The starting design was a helical minibinder of 75 residues, modelled against a CdiI immunity protein domain-containing protein from the Telluria group. All structures and binding outcomes here were computed, not measured.

Target sequence: MKNCVQFMSWLKYLDVEYIDGTKWESLTKLDINDPKHWSQIIDLAMREDVASLNAISKQAMKAVLDDLEDFSEREVKDLMDRICMPFETPMHDYAAFFRIVRQEFFGSN

Starting binder: MEELLKKFDEKVKDEVKEIIKEKGVEYVFDLVKDDDFDDFEKELKEVAKELDYEITLEEMRRAIRRVLKYYIFNQ

Predicted structure:
Amino acid sequence: MKNCVQFMSWLKYLDVEYIDGTKWESLTKLDINDPKHWSQIIDLAMREDVASLNAISKQAMKAVLDDLEDFSEREVKDLMDRICMPFETPMHDYAAFFRIVRQEFFGSN
Amino acid sequence: MEELLKKFDEKVKDEVKEIIKEKGVEYVFDLVKDDDFDDFEKELKEVAKELDYEITLEEMRRAIRRVLKYYIFNQ
Repeated sequence: MKNCVQFMSWLKYLDVEYIDGTKWESLTKLDINDPKHWSQIIDLAMREDVASLNAISKQAMKAVLDDLEDFSEREVKDLMDRICMPFETPMHDYAAFFRIVRQEFFGSN
Repeated sequence: MEELLKKFDEKVKDEVKEIIKEKGVEYVFDLVKDDDFDDFEKELKEVAKELDYEITLEEMRRAIRRVLKYYIFNQ
């Protein structure tokens, strides 16, 4: 079983104890469980930082998402308990959200 | 609070980096998960006293988690 700590390279962008406070205020208005909000959440939380990564780092970040469904769901949820997210409700389906993240940044298959 | 975080970071950054090098990132995540900060609380209280900042336990633990997470996430 793969160690899901690598998933923190993505989850950190959603942690109010890490991200800039101006991002936090914008994110609190969005619902992480509403797919219509996902593109806006990704834009606010991740796009600039991920776009600035070099090719080696982007490939490493992609590899984490390629392995997403190989992580134990219980271990991922325990890891997510260490993350202080700005959203009113807990993220119900992390796999669905991060599948869209994968498409947004790497989606040509 | 920003000045407090900056001075605390300057005080502990080498220690946090050394703990990560010796014991790994997962060890430091476990400290964050459990609020196991006795040594860091002492160091933060010293900085708060220097700044004449009255700090609550909740504020202290949030500040420590924020600084530790910075080093966890910026390997």

The binder sat on its second and fourth helices. From helix 2, E26 touched target V5, F29 lay against M8 and R82, and D30 formed a salt bridge with R82, whose positive charge was also close to binder K33. From helix 4, R65, R66 and K69 met the target's acidic loop around D15 and E17, while F73 rested on M8, K12 and Y18.

## Variant 1: positions 38 and 62

The replacements were D to G at position 38, a loop site with no lasting target contact, and R to F at position 62, which grazed target E17. Engineered into the starting design, they tightened predicted binding, and the variant became the running best.

F62 lay against E17, while G38 made no contact. Binder F73 gained target I83, and R66 lost its hydrogen bond to the V16 backbone. The ring may have covered E17 better, though neither replacement was tested alone.

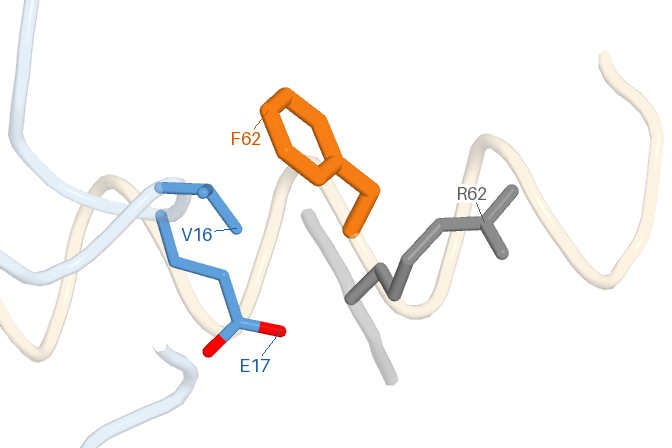
R to F at position 62 near target V16 and E17, with the old side chain gray, the new one orange and target residues blue. Dashes in these pictures mark polar contacts in a single prediction; the text counts only contacts that most of the models share.

## Variant 2: positions 26, 65, 66 and 73

This variant combined E to V at position 26, R to S at 65, R to Q at 66 and F to L at 73. In the running best, E26 touched target M1, R65 paired with E17, R66 hydrogen-bonded to the backbone of E17, Y18 and I19, and F73 contacted M8, K12, D15, Y18 and I83.

The binder bearing them was predicted to fall far below the running best and could not be placed reliably. Losing arginines and a ring together probably stripped away too much.

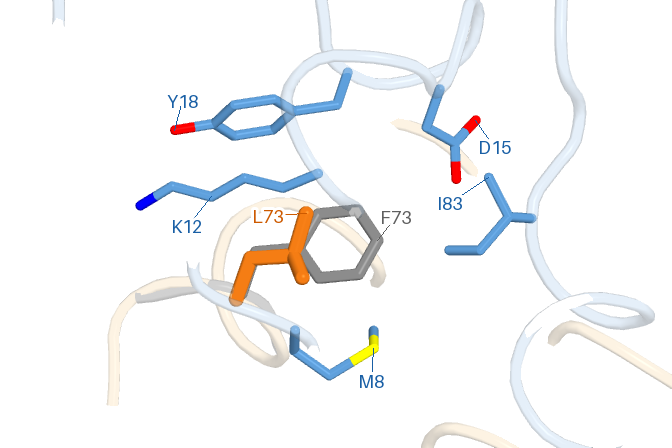
F to L at position 73, overlaid on the earlier pose, with target M8, K12, D15, Y18 and I83.

## Variant 3: position 49

The replacement was K to G at position 49, in helix 3 and without steady target contact. With it introduced, predicted affinity fell.

G49 made no contact either, so the interface offers no explanation. Glycine's flexibility may have destabilized the helix.

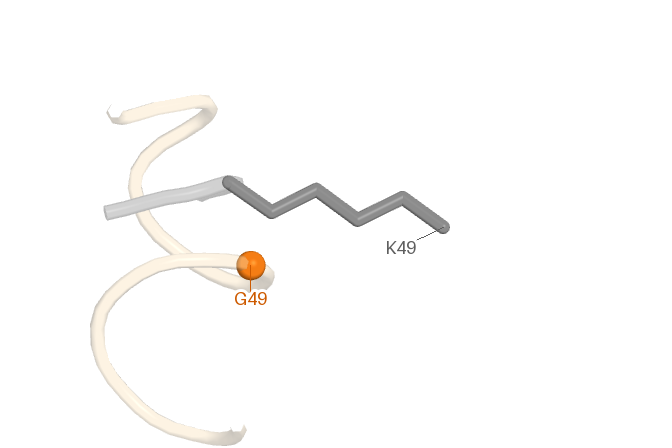
K to G at position 49, with no target residue near enough to draw.

## Variant 4: positions 29 and 69

F to N at position 29 came with K to L at 69. F29 had covered target M8 and R82, while K69 formed salt bridges with D15 and E17 and a hydrogen bond to the R82 backbone.

Relative to the running best, the pair greatly weakened the predicted association, leaving no dependable pose. Asparagine offers little nonpolar surface and leucine no charge, so either could have been responsible.

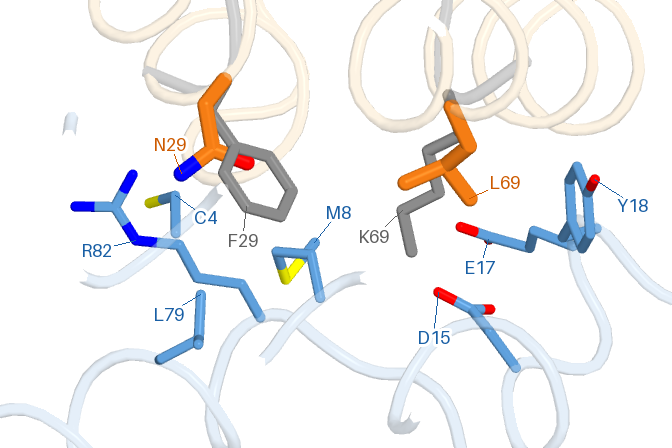
K to L at position 69 and F to N at 29, overlaid on the earlier pose, with target C4, M8, D15, E17, Y18, L79 and R82.

## Variant 5: positions 25, 29, 66 and 73

The replacements were V to A at position 25, F to H at 29, R to L at 66 and F to Y at 73. V25 had no regular target contact, both phenylalanines touched target M8, and R66 held the loop backbone.

Engineered into the running best, they sharply loosened predicted binding, and the placement became uncertain. Leucine's side chain cannot make R66's hydrogen bonds, but the cost cannot be assigned to any one replacement.

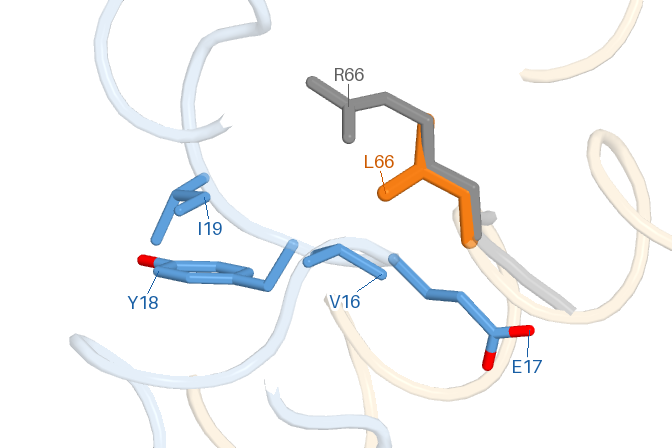
R to L at position 66, overlaid on the earlier pose, with target V16, E17, Y18 and I19.

## Variant 6: positions 30, 62, 65 and 66

This variant carried D to E at position 30, F to A at 62, R to Q at 65 and R to G at 66. D30 had paired with target R82, and the others all met E17.

The binder bearing them badly underperformed the running best in the prediction, with no trustworthy pose. Much of the hold on the acidic loop was presumably gone.

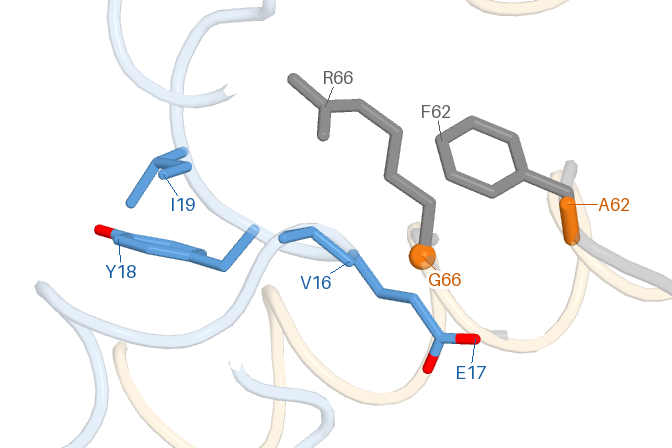
R to G at position 66 and F to A at 62, overlaid on the earlier pose, with target V16, E17, Y18 and I19.

## Variant 7: positions 61 and 66

R to V at position 61 joined R to Q at 66. R61 only brushed target E17, whereas R66 bonded to the loop backbone.

With both introduced, predicted affinity fell steeply and no reliable complex emerged. Shorter, neutral glutamine may have missed the backbone, although losing R61's charge could also have mattered.

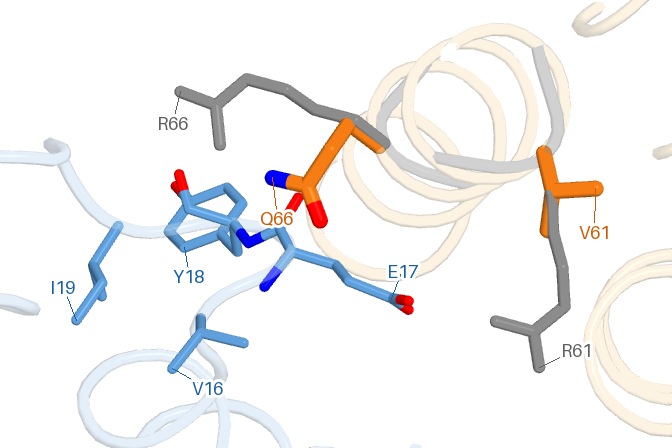
R to Q at position 66 and R to V at 61, overlaid on the earlier pose, with target V16, E17, Y18 and I19.

## Variant 8: position 30

D to W at position 30 replaced a salt-bridge partner of target R82. Relative to the running best, it weakened the computed association severely.

The binder had no convincing placement. The bulky ring may have crowded this spot, besides removing negative charge near R82.

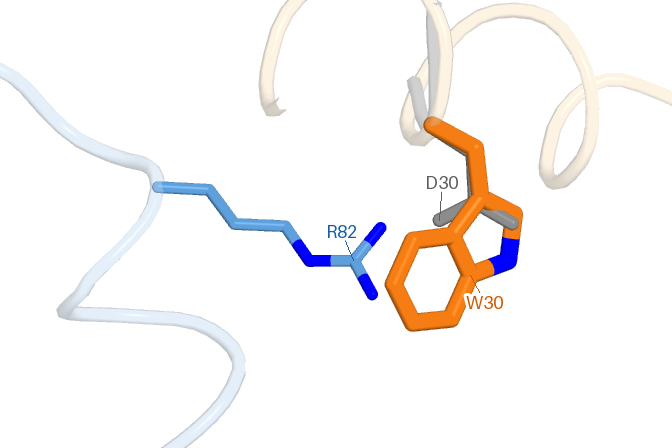
D to W at position 30, overlaid on the earlier pose, with target R82.

## Variant 9: positions 26 and 65

E to Q at position 26 was paired with R to P at 65. E26 had touched target M1, and R65 formed a salt bridge with E17.

Engineered into the running best, they greatly loosened modelled binding and left the pose in doubt. Proline is the likelier cause, since it removes the charge and tends to break helices.

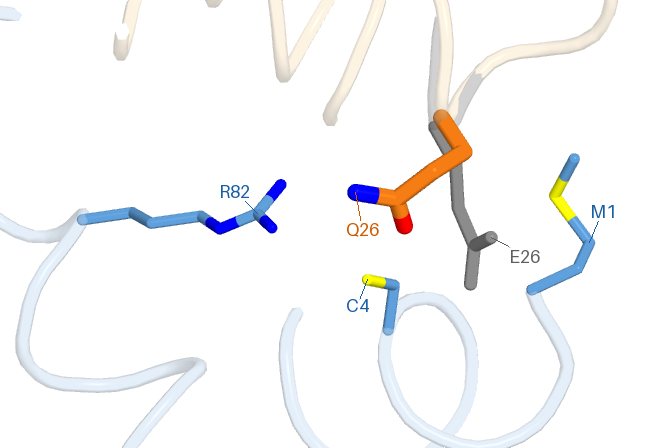
E to Q at position 26, overlaid on the earlier pose, with target M1, C4 and R82.

## Variant 10: positions 29, 62, 69 and 73

The replacements were F to W at position 29, F to V at 62, K to R at 69 and F to Q at 73. F29 and F73 had shared target M8, while F62 and K69 both met E17.

The binder bearing them was computed to trail the running best by a wide margin, without a credible pose. Losing the rings on helix 4 may have contributed, but the effects cannot be separated.

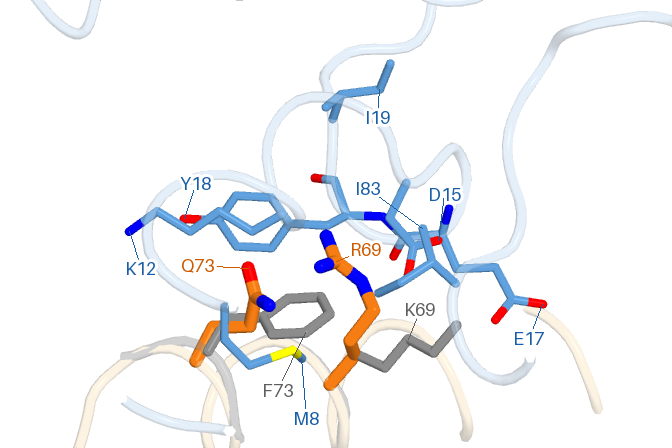
K to R at position 69 and F to Q at 73, overlaid on the earlier pose, with target M8, K12, D15, E17, Y18, I19 and I83.

## Variant 11: position 29

F to W at position 29 was next tried alone, at the site facing target M8 and R82. With it introduced, predicted affinity rose substantially, making this the running best.

W29 kept both partners, and its larger ring probably covered the methionine and arginine more fully. Binder E26 took over from D30 in pairing with R82, while F73 lost contact with D15 and I83. The previous variant had concealed a favorable replacement.

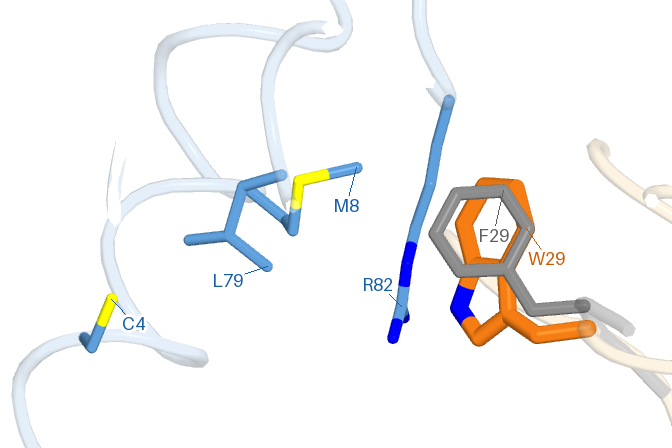
F to W at position 29, with target C4, M8, L79 and R82.

## Variant 12: position 69

K to E at position 69 reversed the charge that paired with target D15 and E17. Relative to the running best, it drastically weakened the predicted association.

No reliable pose remained. Glutamate would likely repel both acids, and it cannot donate lysine's hydrogen bond to the R82 backbone.

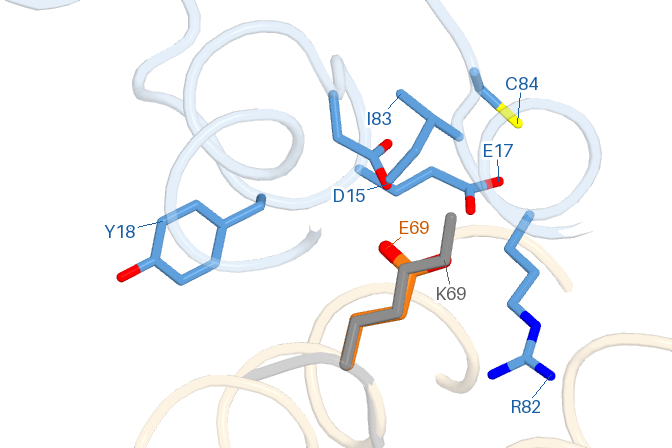
K to E at position 69, overlaid on the earlier pose, with target D15, E17, Y18, R82, I83 and C84.

## Variant 13: position 73

F to Q at position 73 changed the residue resting on target M8, K12 and Y18. Engineered into the running best, it loosened predicted binding by a large amount.

The model could not settle on a placement. This patch seems to need a broad aromatic face, which flexible, polar glutamine lacks.

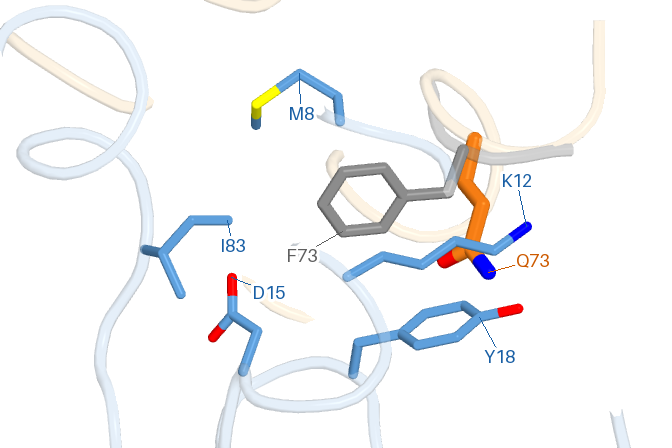
F to Q at position 73, overlaid on the earlier pose, with target M8, K12, D15, Y18 and I83.

## Variant 14: positions 62 and 70

F to A at position 62 came with Y to R at 70. F62 by now lay against target E17 and W24, and Y70 skimmed Y18. The binder bearing both was predicted to perform far below the running best.

A62 had no lasting contact, R70 still only skimmed Y18, and an R66 hydrogen bond moved from the Y18 backbone to V16. The missing ring at 62 is the most visible explanation, though R70 may share the cost.

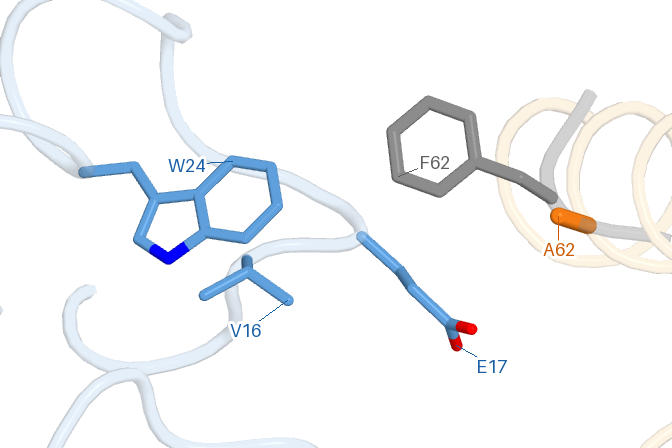
F to A at position 62, with target V16, E17 and W24.

## Variant 15: positions 33, 35, 54 and 73

This variant combined K to D at position 33, D to G at 35, E to N at 54 and F to Y at 73. Only F73 had been in steady contact, with target M8, K12 and Y18. With these introduced, predicted affinity rose, and the variant became the running best.

D33 lay against target R82 and formed a salt bridge with it. Y73 kept the ring's contacts and added hydrogen bonds to D15 and, through a backbone group, to K12. Loop residues G35 and N54 made no contact. Both new interactions plausibly helped, but neither was isolated.

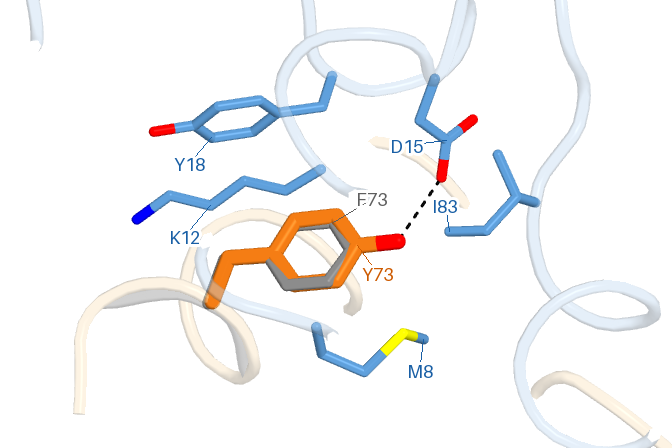
F to Y at position 73, with target M8, K12, D15, Y18 and I83.

## Variant 16: positions 29 and 73

W to Y at position 29 accompanied Y to E at 73. W29 had covered target M8 and R82, and Y73 contacted M8, K12, D15 and Y18.

Relative to the running best, they weakened the predicted association heavily, and the pose was uncertain. Glutamate removed a ring and put negative charge near D15, while the smaller ring at 29 may have added to the loss.

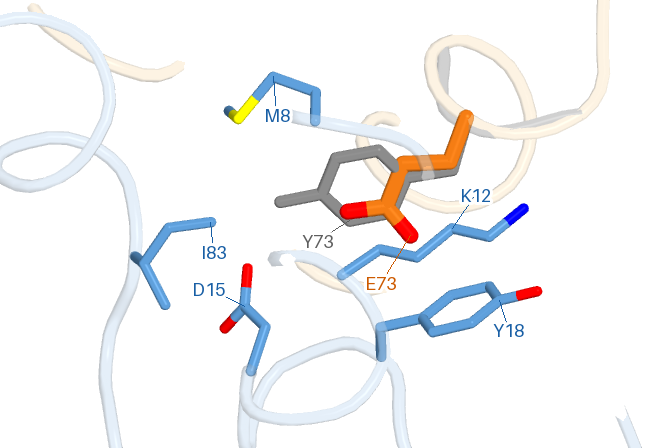
Y to E at position 73, overlaid on the earlier pose, with target M8, K12, D15, Y18 and I83.

## The final design

Variant 15 was the overall best, with a confidently modelled interface and far better predicted binding than the start. It carried G38 and F62 from variant 1, W29 from variant 11, and its own D33, G35, N54 and Y73.

Final binder: MEELLKKFDEKVKDEVKEIIKEKGVEYVWDLVDDGDFGDFEKELKEVAKELDYNITLEEMRFAIRRVLKYYIYNQ

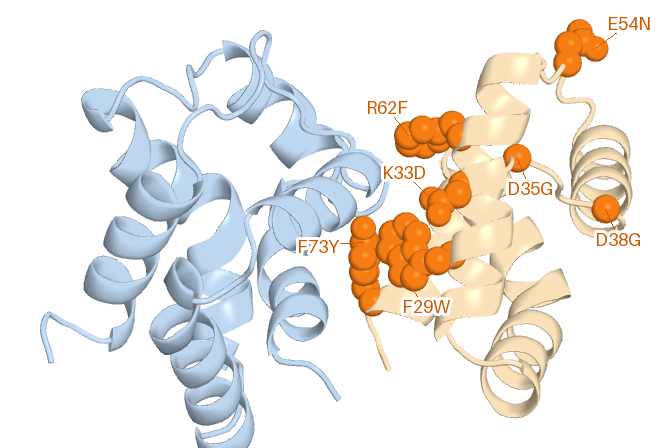
The final complex, with the target pale blue, the binder pale orange and side chains that differ from the start as orange spheres.

## What this target wants

The predictions favor aromatic side chains at three binder positions: tryptophan at 29 against target M8 and R82, phenylalanine at 62 against E17 and W24, and tyrosine or phenylalanine at 73 against M8, K12 and Y18. Binder Y70 adds contact with Y18.

They also favor matched charges. Binder K69 and R65 pair with the target's acidic loop, R66 bonds to its backbone, and E26 and D33 pair with R82.

Single replacements argue against an acid at 69, glutamine at 73, tryptophan at 30 and glycine within helix 3 at 49. Removing the arginines at 65 and 66, or shrinking 62, also looks best avoided, though that evidence comes only from combined replacements.